# Reading an antibody's binding site on ArsD

The target is the arsenite efflux transporter metallochaperone ArsD from Bacillaceae, possibly one domain of it.

Target sequence: MPKIEIFDPALCCSTGVCGPDVDPELTRFAKLHVELQRAGVDASRYNLSQEPGPFVENPEVGAIINEDLSLLPLTAIDGKVVKKGAYPTEAELMDWLQLDEGALRPKQPKNAINLL

Starting antibody, heavy and light variable domains, each numbered sequentially along its own chain: VH: EVQLVESGAEVKKPGASVKVSCKASGYTFTNKMLHWVRQAPGQRLEWMGWIIPHDGSTKYSQKFQDRVTITRDTSASTAYMELSSLRSEDTAIYYCARAELLENSSSGKYSMFALVYWGQGTLVTVSS VL: QSALTQPASVSGSPGQSITISCTGTSSDIGRSNYVSWFQQHPGKAPKLMLYDVSYRASGVSSRFSGSKSGNTASLTISGLQAEDEADYYCSSITAPLIPVFGGGTKLTVL

Folding the sequences together gives this model.
């Protein structure tokens, strides 16, 4: 299974709820990131101001941000940048990671219904 | 050619504010990170803060965070550093500097951001 | 903000080698290889000489070299020349993207 890496800008709030306003795009992707991890995907997320090391350790990412920081966020699959300037959609994640339909949907816990 | 041109020298009284400008040319202003660093006469370099002009995100030195504001005008390709409640010890040369990733040729990776391009410096004198 | 420790001054004769030390802690110099050196002539802005401990910036003479051991970084200038007379500053980081500077070393060429 491919590794996915998300390179966030410095001002990014990874939860989407870090100020007076909720950012729907950040909230949307934060949920997908949790589902990637639940599906067993090797998924990592880095913030430029907190974790600049991964940004400079990947030569392609380093070259992109050295030329134009405004191209963050970046998405890489197995170290190769596949998207710039926006977070992945669910469809893109399923395509890049070869996931089946519904793999990123939260499952209703079987026992949760029975416990009601 | 990358250039950072700062505003002219300023003389201020204690308690006033100063706003130093840094006009960038030779590159796309919003693409690069800028730092502000000051140097009192005969003293060390002292980091004040950085800005990413694209989104306006900033980080300030703990020493200055209550008195410094770093801003930018993207249409003018200009960053600003404003220091309020001036004291005599704020007499210094104020530099803007562009952070840069430099390629590490032995590894093929990039460096952490280094301060490669500097403005000429702006002398701010605070005296009564 | 924390400061890195440098000797206040060093001196050497033309043609000699000199070394300037820069001592920090496990939280800065000991944390990573993000160590830079700047040269500053009177009335001029700092000039980047070395980055990542030992890598020379574009156009910098091979007479300038750098190393690090534990919490101490070193700048060595071989074949000392009159134009090398300047102030020298080391820098590192204490947190991501937050530089810290040394107190500076005045190099005198006798």
């Amino acid at each position: 299974m491919p590794k996915i890496e998300i390179f966030d800008p410095a001002l990014c709030c990874s939860t989407g709820v870090c100020g007076p306003d909720v950012d729907p795009e950040l909230t949307r992707f934060a949920k997908l990131h949790v589902e990637l991890q639940r599906a067993g995907v090797d998924a990592s997320r880095y913030n430029l101001s907190q974790e600049p090391g991964p940004f400079v350790e990947n030569p392609e990412v380093g070259a992109i941000i050295n030329e134009d920081l405004s191209l963050l966020p970046l998405t890489a699959i197995d170290g190769k940048v596949v998207k710039k300037g926006a977070y992945p959609t669910e469809a893109e994640l399923m395509d890049w990671l070869q996931l089946d339909e519904g793999a990123l949907r939260p499952k209703q816990p079987k026992n949760a219904i029975n416990l009601l | 050619e990358v250039q950072l041109v700062e505003s002219g020298a300023e003389v201020k009284k204690p308690g006033a504010s100063v706003k130093v400008s840094c006009k960038a040319s030779g590159y796309t202003f919003t693409n690069k990170m800028l730092h502000w660093v000051r140097q009192a006469p005969g003293q060390r370099l002292e980091w004040m803060g950085w800005i990413i002009p694209h989104d306006g995100s900033t980080k300030y030195s703990q020493k200055f965070q209550d008195r410094v504001t770093i801003t930018r005008d993207t249409s003018a390709s200009t960053a600003y550093m404003e220091l309020s409640s001036l004291r005599s010890e704020d007499t210094a040369i104020y530099y803007c500097a562009r952070a840069e990733l430099l390629e590490n040729s032995s590894s093929g990776k990039y460096s952490m951001f280094a301060l490669v391009y500097w403005g000429q410096g702006t002398l701010v004198t605070v005296s009564s | 903000q924390s400061a890195l420790t440098q000797p206040a001054s060093v001196s050497g004769s033309p043609g000699q080698s000199i070394t300037i030390s820069c001592t920090g802690t496990s939280s800065d110099i000991g944390r990573s290889n993000y160590v830079s050196w700047f040269q500053q002539h009177p009335g001029k802005a700092p000039k980047l000489m070395l980055y990542d401990v030992s890598y020379r910036a574009s156009g910098v003479s091979s007479r300038f070299s750098g190393s690090k051991s534990g919490n101490t970084a070193s700048l060595t200038i071989s074949g000392l020349q009159a134009e090398d007379e300047a102030d020298y500053y080391c820098s590192s980081i204490t947190a991501p993207l937050i530089p810290v500077f040394g107190g500076g070393t005045k190099l005198t060429v006798l």

Every structure and outcome here is computed; no experiment has tested any of them.

## Heavy Y110->L with heavy M112->A

What happens when two CDR-H3 residues of the starting design, the first baseline, are trimmed together: heavy Y110->L and heavy M112->A?

The pair is predicted to weaken binding greatly, so the baseline stays. Before the change, heavy Y110 lies against target V56, P59, G62 and A63 and shares a backbone hydrogen bond with V56, while heavy M112 touches target P52. The mutant has no reliably modelled placement on the target. Losing the aromatic ring and a long nonpolar side chain together probably strips away too much contact, though the two effects can't be separated.

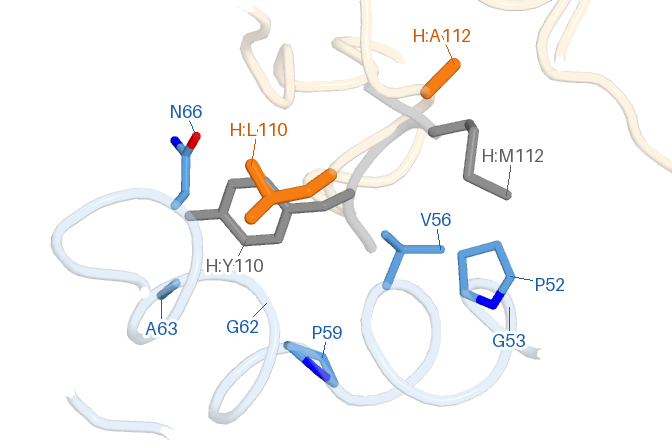
Heavy Y110->L and M112->A near target P52, G53, V56, P59, G62, A63 and N66, with the old side chain gray, the new one orange and target residues blue. The close-ups each come from a single predicted structure, whose polar contacts are dashed; the text follows the consensus of the predictions, so the two can differ.

## Heavy N31->K with light Y55->N

Does a positive charge in CDR-H1, heavy N31->K, help when it arrives with light Y55->N in CDR-L2?

This mutant is predicted to diminish binding, and neither substitution is kept. Heavy N31 starts with a side-chain hydrogen bond to the backbone of target E67, contact with D68, and a backbone pairing with L69. K31 gives up the E67 bond but gains a salt bridge to D68, and the L69 pairing survives. Light residue 55 has no lasting contact either way. The lost E67 bond may matter, but the contacts don't settle which substitution is responsible.

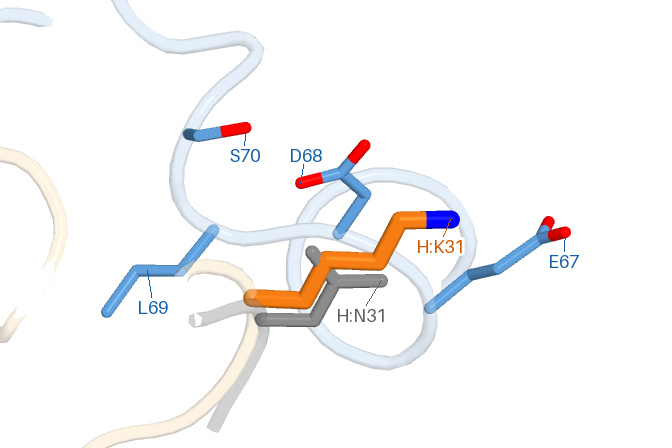
Heavy N31->K near target E67, D68, L69 and S70.

## Heavy A114->L with light A95->G

What if heavy A114->L, late in CDR-H3, is combined with light A95->G in CDR-L3?

Together they are predicted to strengthen binding, and both carry forward into a new baseline. The contacts offer little explanation: heavy residue 114 has no steady target contact before or after, and light G95 merely comes near target S49. Any benefit may be indirect, through the shape of the loops, but that is a guess.

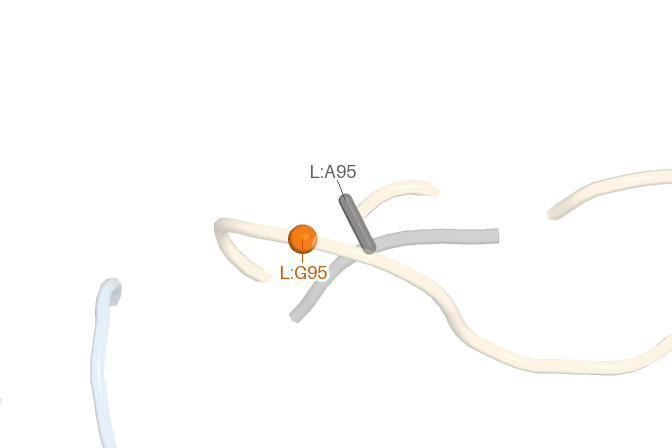
Light A95->G, with no target residue close enough to be drawn.

## Heavy I52->T

Can a smaller, more polar residue replace the isoleucine in CDR-H2, through heavy I52->T alone?

It is predicted to weaken binding by a wide margin, and the baseline holds. Heavy I52 makes only marginal contact with target A10, L48 and L69. T52 touches target Q50 and P52 instead, but in a shifted pose, and light L97 loses its contact with S49. As this substitution stands alone, the drop belongs to it. A likely reason is that threonine is less hydrophobic than the isoleucine it replaces beside largely nonpolar target residues.

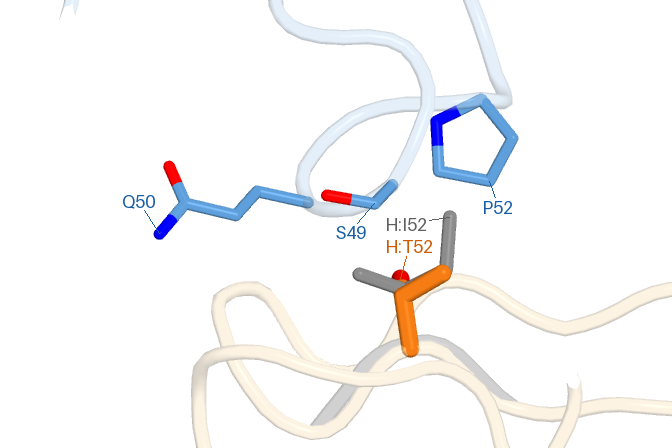
Heavy I52->T near target S49, Q50 and P52, with the old binder laid onto the new pose.

## Heavy Y110->D with light L97->D

How does the site respond to two new negative charges, heavy Y110->D in CDR-H3 and light L97->D in CDR-L3?

Poorly: the mutant is predicted to diminish binding severely, and the baseline is unchanged. Heavy Y110 had been resting on target V56, G62 and A63, with its backbone bonded to V56; light L97 had been touching L48, S49 and P52. Neither aspartate is given a dependable position. Charged side chains are probably a poor match for these mostly nonpolar surroundings, although the pair leaves open how much each contributes.

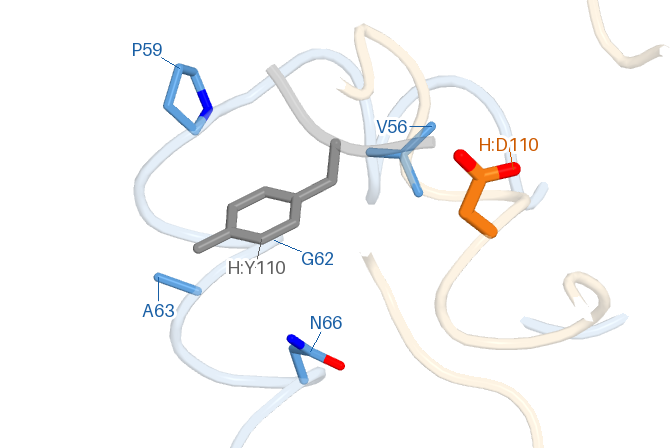
Heavy Y110->D near target V56, P59, G62, A63 and N66, with the mutant laid onto the earlier design's pose.

## Heavy E100->D

Does shortening an acidic side chain in CDR-H3, heavy E100->D, make any difference by itself?

It is predicted to boost binding, and D100 joins the baseline. Both acids come only marginally close to target N66, so their direct contact looks alike. Elsewhere, heavy M112 gains contact with target V56. Aspartate keeps the charge in a smaller side chain, which may let the loop settle better, but the contacts only hint at this.

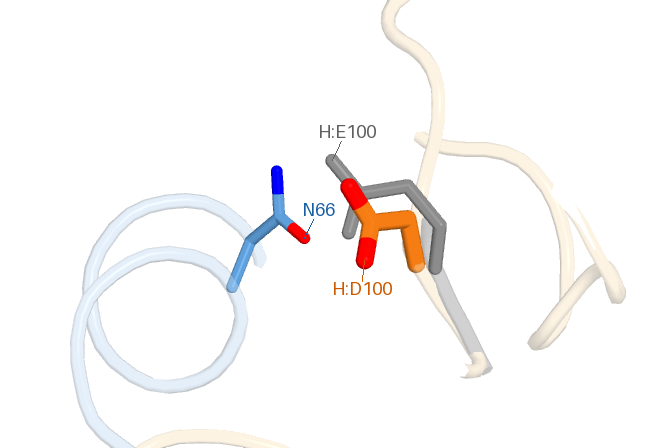
Heavy E100->D near target N66.

## Heavy I52->Q with light P96->H

Would a longer polar residue do at heavy position 52, with heavy I52->Q introduced beside light P96->H in CDR-L3?

The combination is predicted to weaken binding, so it is set aside. Heavy Q52 stays at the edge of target A10 and L69 but no longer approaches L48. Light H96 gains a backbone hydrogen bond with target S49 and contact with Q50, and heavy Y110 gains P59, while heavy W50 loses S49. The gains evidently don't compensate in the prediction. Glutamine's polarity may again suit the spot less well than isoleucine, but P96->H could share the blame.

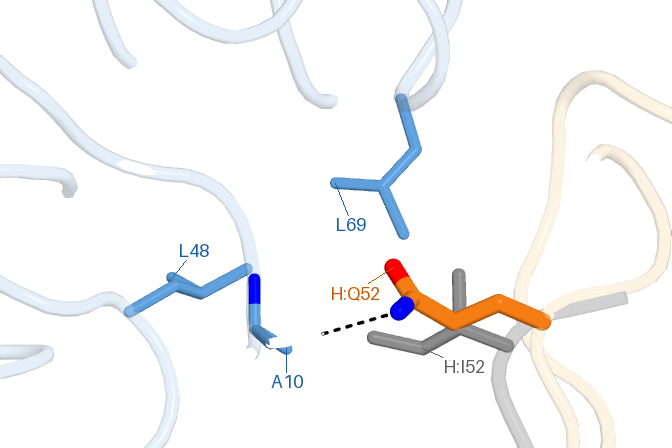
Heavy I52->Q near target A10, L48 and L69.

## Heavy N31->I with heavy Y110->L

What if both heavy positions become purely aliphatic, N31->I in CDR-H1 and Y110->L in CDR-H3?

This mutant is predicted to diminish binding greatly, and the baseline stands. Heavy I31 still touches target D68 and keeps the backbone pairing with L69, but loses the side-chain bond to E67. Heavy L110 holds on to G62 and drops A63; light L97 also loses S49. Leucine lacks tyrosine's aromatic ring, a plausible part of the loss, with N31->I possibly adding to it.

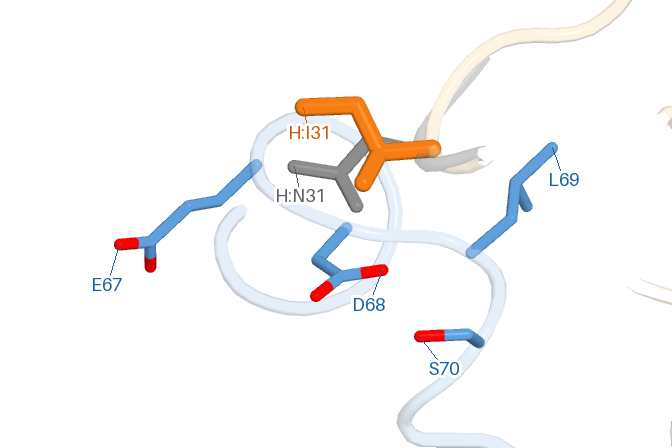
Heavy N31->I near target E67, D68, L69 and S70.

## Heavy L101->G with light L97->A

How much do two leucines matter, if heavy L101->G in CDR-H3 and light L97->A in CDR-L3 cut both back?

A great deal, it seems: binding is predicted to weaken sharply, and the baseline remains. Heavy L101 reaches target V56, G62, I65 and N66, and its backbone bonds to N66. Light L97 touches S49 and P52. With both reduced, the model finds no convincing placement for either residue. The shared loss of nonpolar bulk is the likely cause, without showing which leucine counts more.

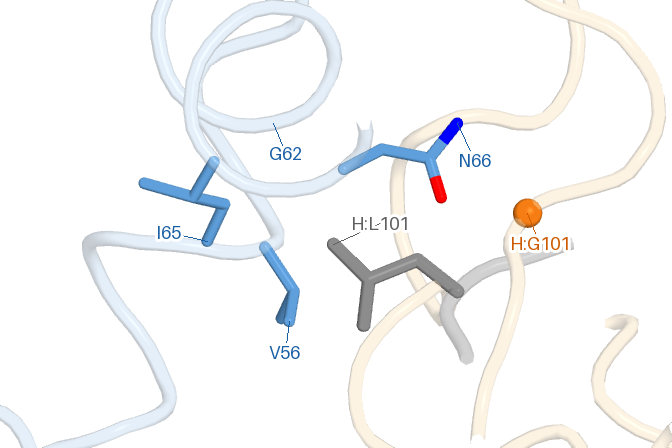
Heavy L101->G near target V56, G62, I65 and N66.

## Heavy H54->R with light G95->D

Can a larger, positively charged residue serve in CDR-H2, with heavy H54->R paired with light G95->D in CDR-L3?

The pair is predicted to diminish binding, and the baseline keeps H54 and G95. Heavy R54 retains the contact with target S70, and heavy I52 even gains L69. Light D95 moves from the fringe of S49 and P52 to that of Q50. These small changes don't explain the decline.

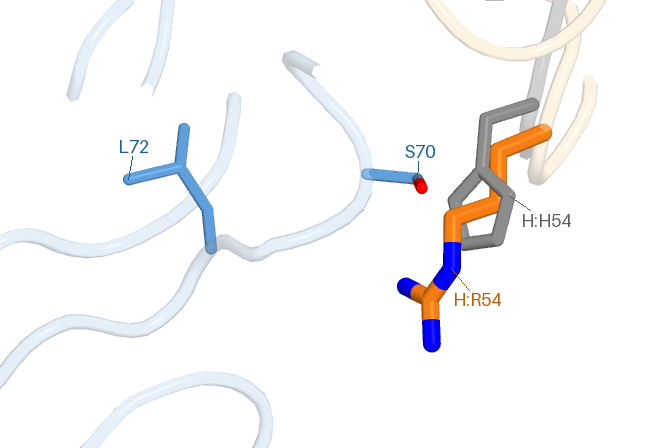
Heavy H54->R near target S70 and L72.

## Heavy N31->K with light I93->L

What does heavy N31->K do on the current baseline, this time with light I93->L in CDR-L3?

The two are predicted to strengthen binding, and both are carried forward. Heavy K31 keeps its contact with target D68 and the backbone pairing with L69, while the E67 bond disappears. Light P96 gains Q50 and P52; on the debit side, heavy K32 loses a bond to N66 and light L97 loses S49. Light residue 93 has no steady contact in either model. Lysine's positive charge plausibly suits acidic D68, yet the same substitution sat in a losing pair earlier, so its partner or the changed baseline may matter.

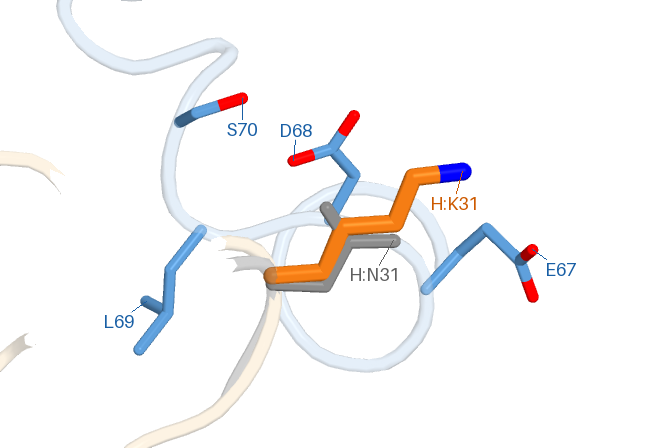
Heavy N31->K near target E67, D68, L69 and S70.

## Heavy D100->T

Is the negative charge at heavy position 100 needed, or will an uncharged residue do, as in D100->T?

Predicted binding is essentially unchanged, so the baseline keeps D100. Heavy T100 forms a hydrogen bond to target N66, which D100 only approaches. Heavy K32 also bonds to the backbone of E67 and heavy F113 touches I65, but heavy W50 loses A10. Gains and losses may roughly cancel.

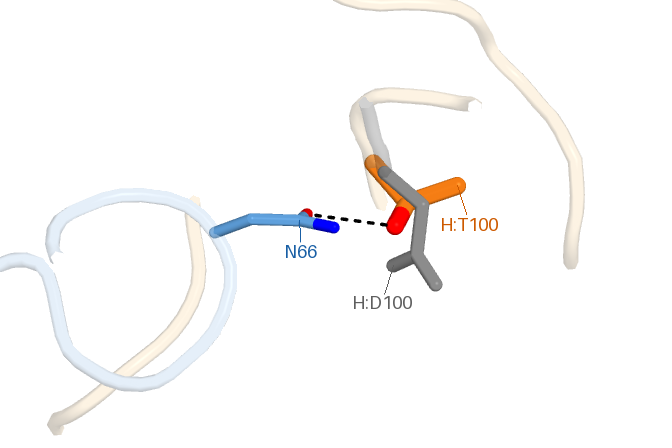
Heavy D100->T near target N66.

## Heavy M33->I with light L97->V

Will two conservative swaps be tolerated, heavy M33->I in CDR-H1 and light L97->V in CDR-L3?

No: the mutant is predicted to weaken binding greatly, and it is not adopted. Heavy residue 33 stays at the margin of target L69 throughout. Light V97 keeps P52 but loses L48, even as light P96 gains S49. Valine's smaller side chain may fill the site less well, though M33->I can't be cleared.

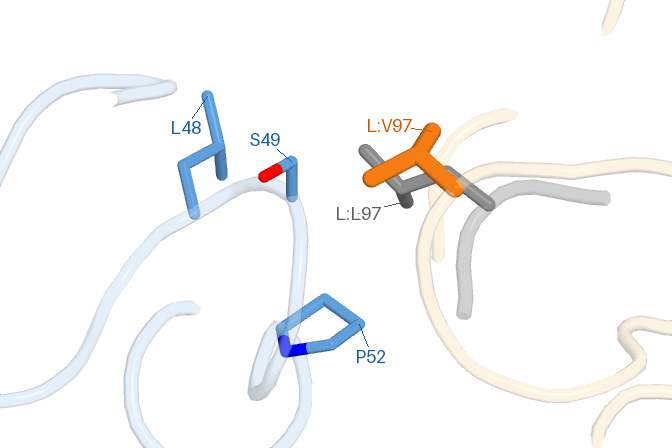
Light L97->V near target L48, S49 and P52.

## Heavy S111->Q with light Y34->H

What follows from enlarging a CDR-H3 serine, heavy S111->Q, while light Y34->H alters CDR-L1?

Binding is predicted to diminish, and the baseline is retained. Heavy Q111 approaches target V56 no more closely than serine did, and light H34 loses the slight contact Y34 had there. Heavy Y110 gains N66. The contacts give no clear reason for the result.

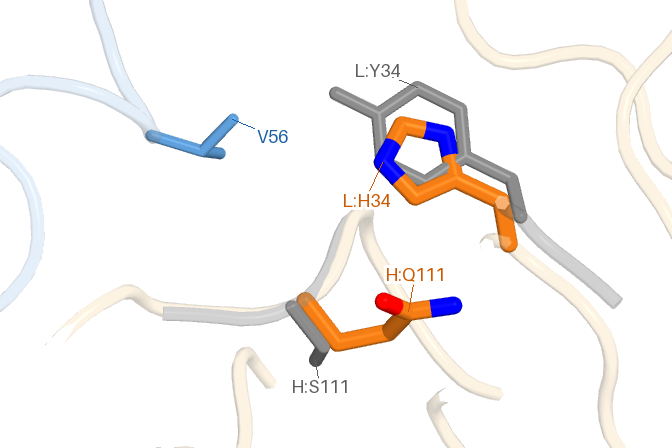
Heavy S111->Q and light Y34->H near target V56.

## Heavy K32->N with heavy S111->W

Could a big aromatic residue add useful contact, with heavy S111->W in CDR-H3 joined by heavy K32->N in CDR-H1?

The mutant is predicted to weaken binding greatly, and the baseline is kept. Heavy W111 gains plenty: contact with target V56, G62, A63 and N66, and hydrogen bonds to V56 and P59. But the pose moves, heavy L101 loses V56 and G62, and heavy Y110 loses G62. Heavy N32 also lacks K32's side-chain bond to the backbone of N66. Tryptophan's bulk may displace better-placed neighbors, with K32->N a possible contributor.

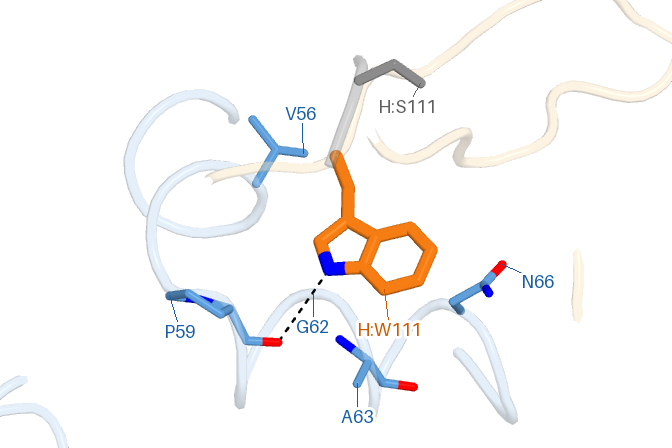
Heavy S111->W near target V56, P59, G62, A63 and N66.

## The final design

Which design is best overall? It is the last baseline, with heavy N31->K, E100->D and A114->L, and light I93->L and A95->G. It is predicted to bind far more strongly than the start.

Final antibody, heavy and light variable domains: VH: EVQLVESGAEVKKPGASVKVSCKASGYTFTKKMLHWVRQAPGQRLEWMGWIIPHDGSTKYSQKFQDRVTITRDTSASTAYMELSSLRSEDTAIYYCARADLLENSSSGKYSMFLLVYWGQGTLVTVSS VL: QSALTQPASVSGSPGQSITISCTGTSSDIGRSNYVSWFQQHPGKAPKLMLYDVSYRASGVSSRFSGSKSGNTASLTISGLQAEDEADYYCSSLTGPLIPVFGGGTKLTVL

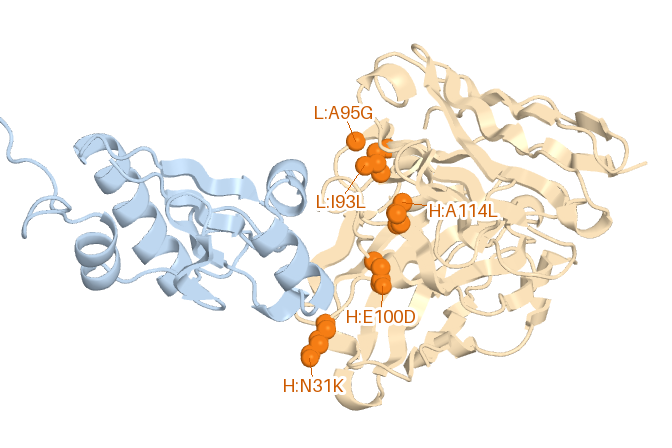
The whole final complex, target pale blue and binder pale orange, with side chains that differ from the start as orange spheres.

## What does this target want from a binder?

The predictions favor a nonpolar core from CDR-H3. Heavy L101 lies against target V56, G62, I65 and N66, and heavy Y110 against G62 and A63. Leucine or aspartate at 110 appears only in badly losing pairs, so an aromatic residue looks the safer choice. Light L97 calls for a full-sized nonpolar side chain near target L48 and P52: aspartate, alanine and valine all sit in badly losing pairs.

Heavy I52 should stay hydrophobic; threonine alone does great predicted harm, and glutamine also loses, in a pair. In CDR-H1, lysine at 31 suits acidic target D68 in the final design, but its mixed record calls for caution. Keeping K32 is sensible, as its side chain can bond to the target's backbone.

At heavy 100, aspartate is preferred to glutamate, and threonine does about as well. At heavy 111, small serine is the cautious choice, since glutamine and tryptophan both came in losing pairs. The tryptophan mutant adds a broader lesson: new contacts don't guarantee stronger predicted binding if established ones are displaced.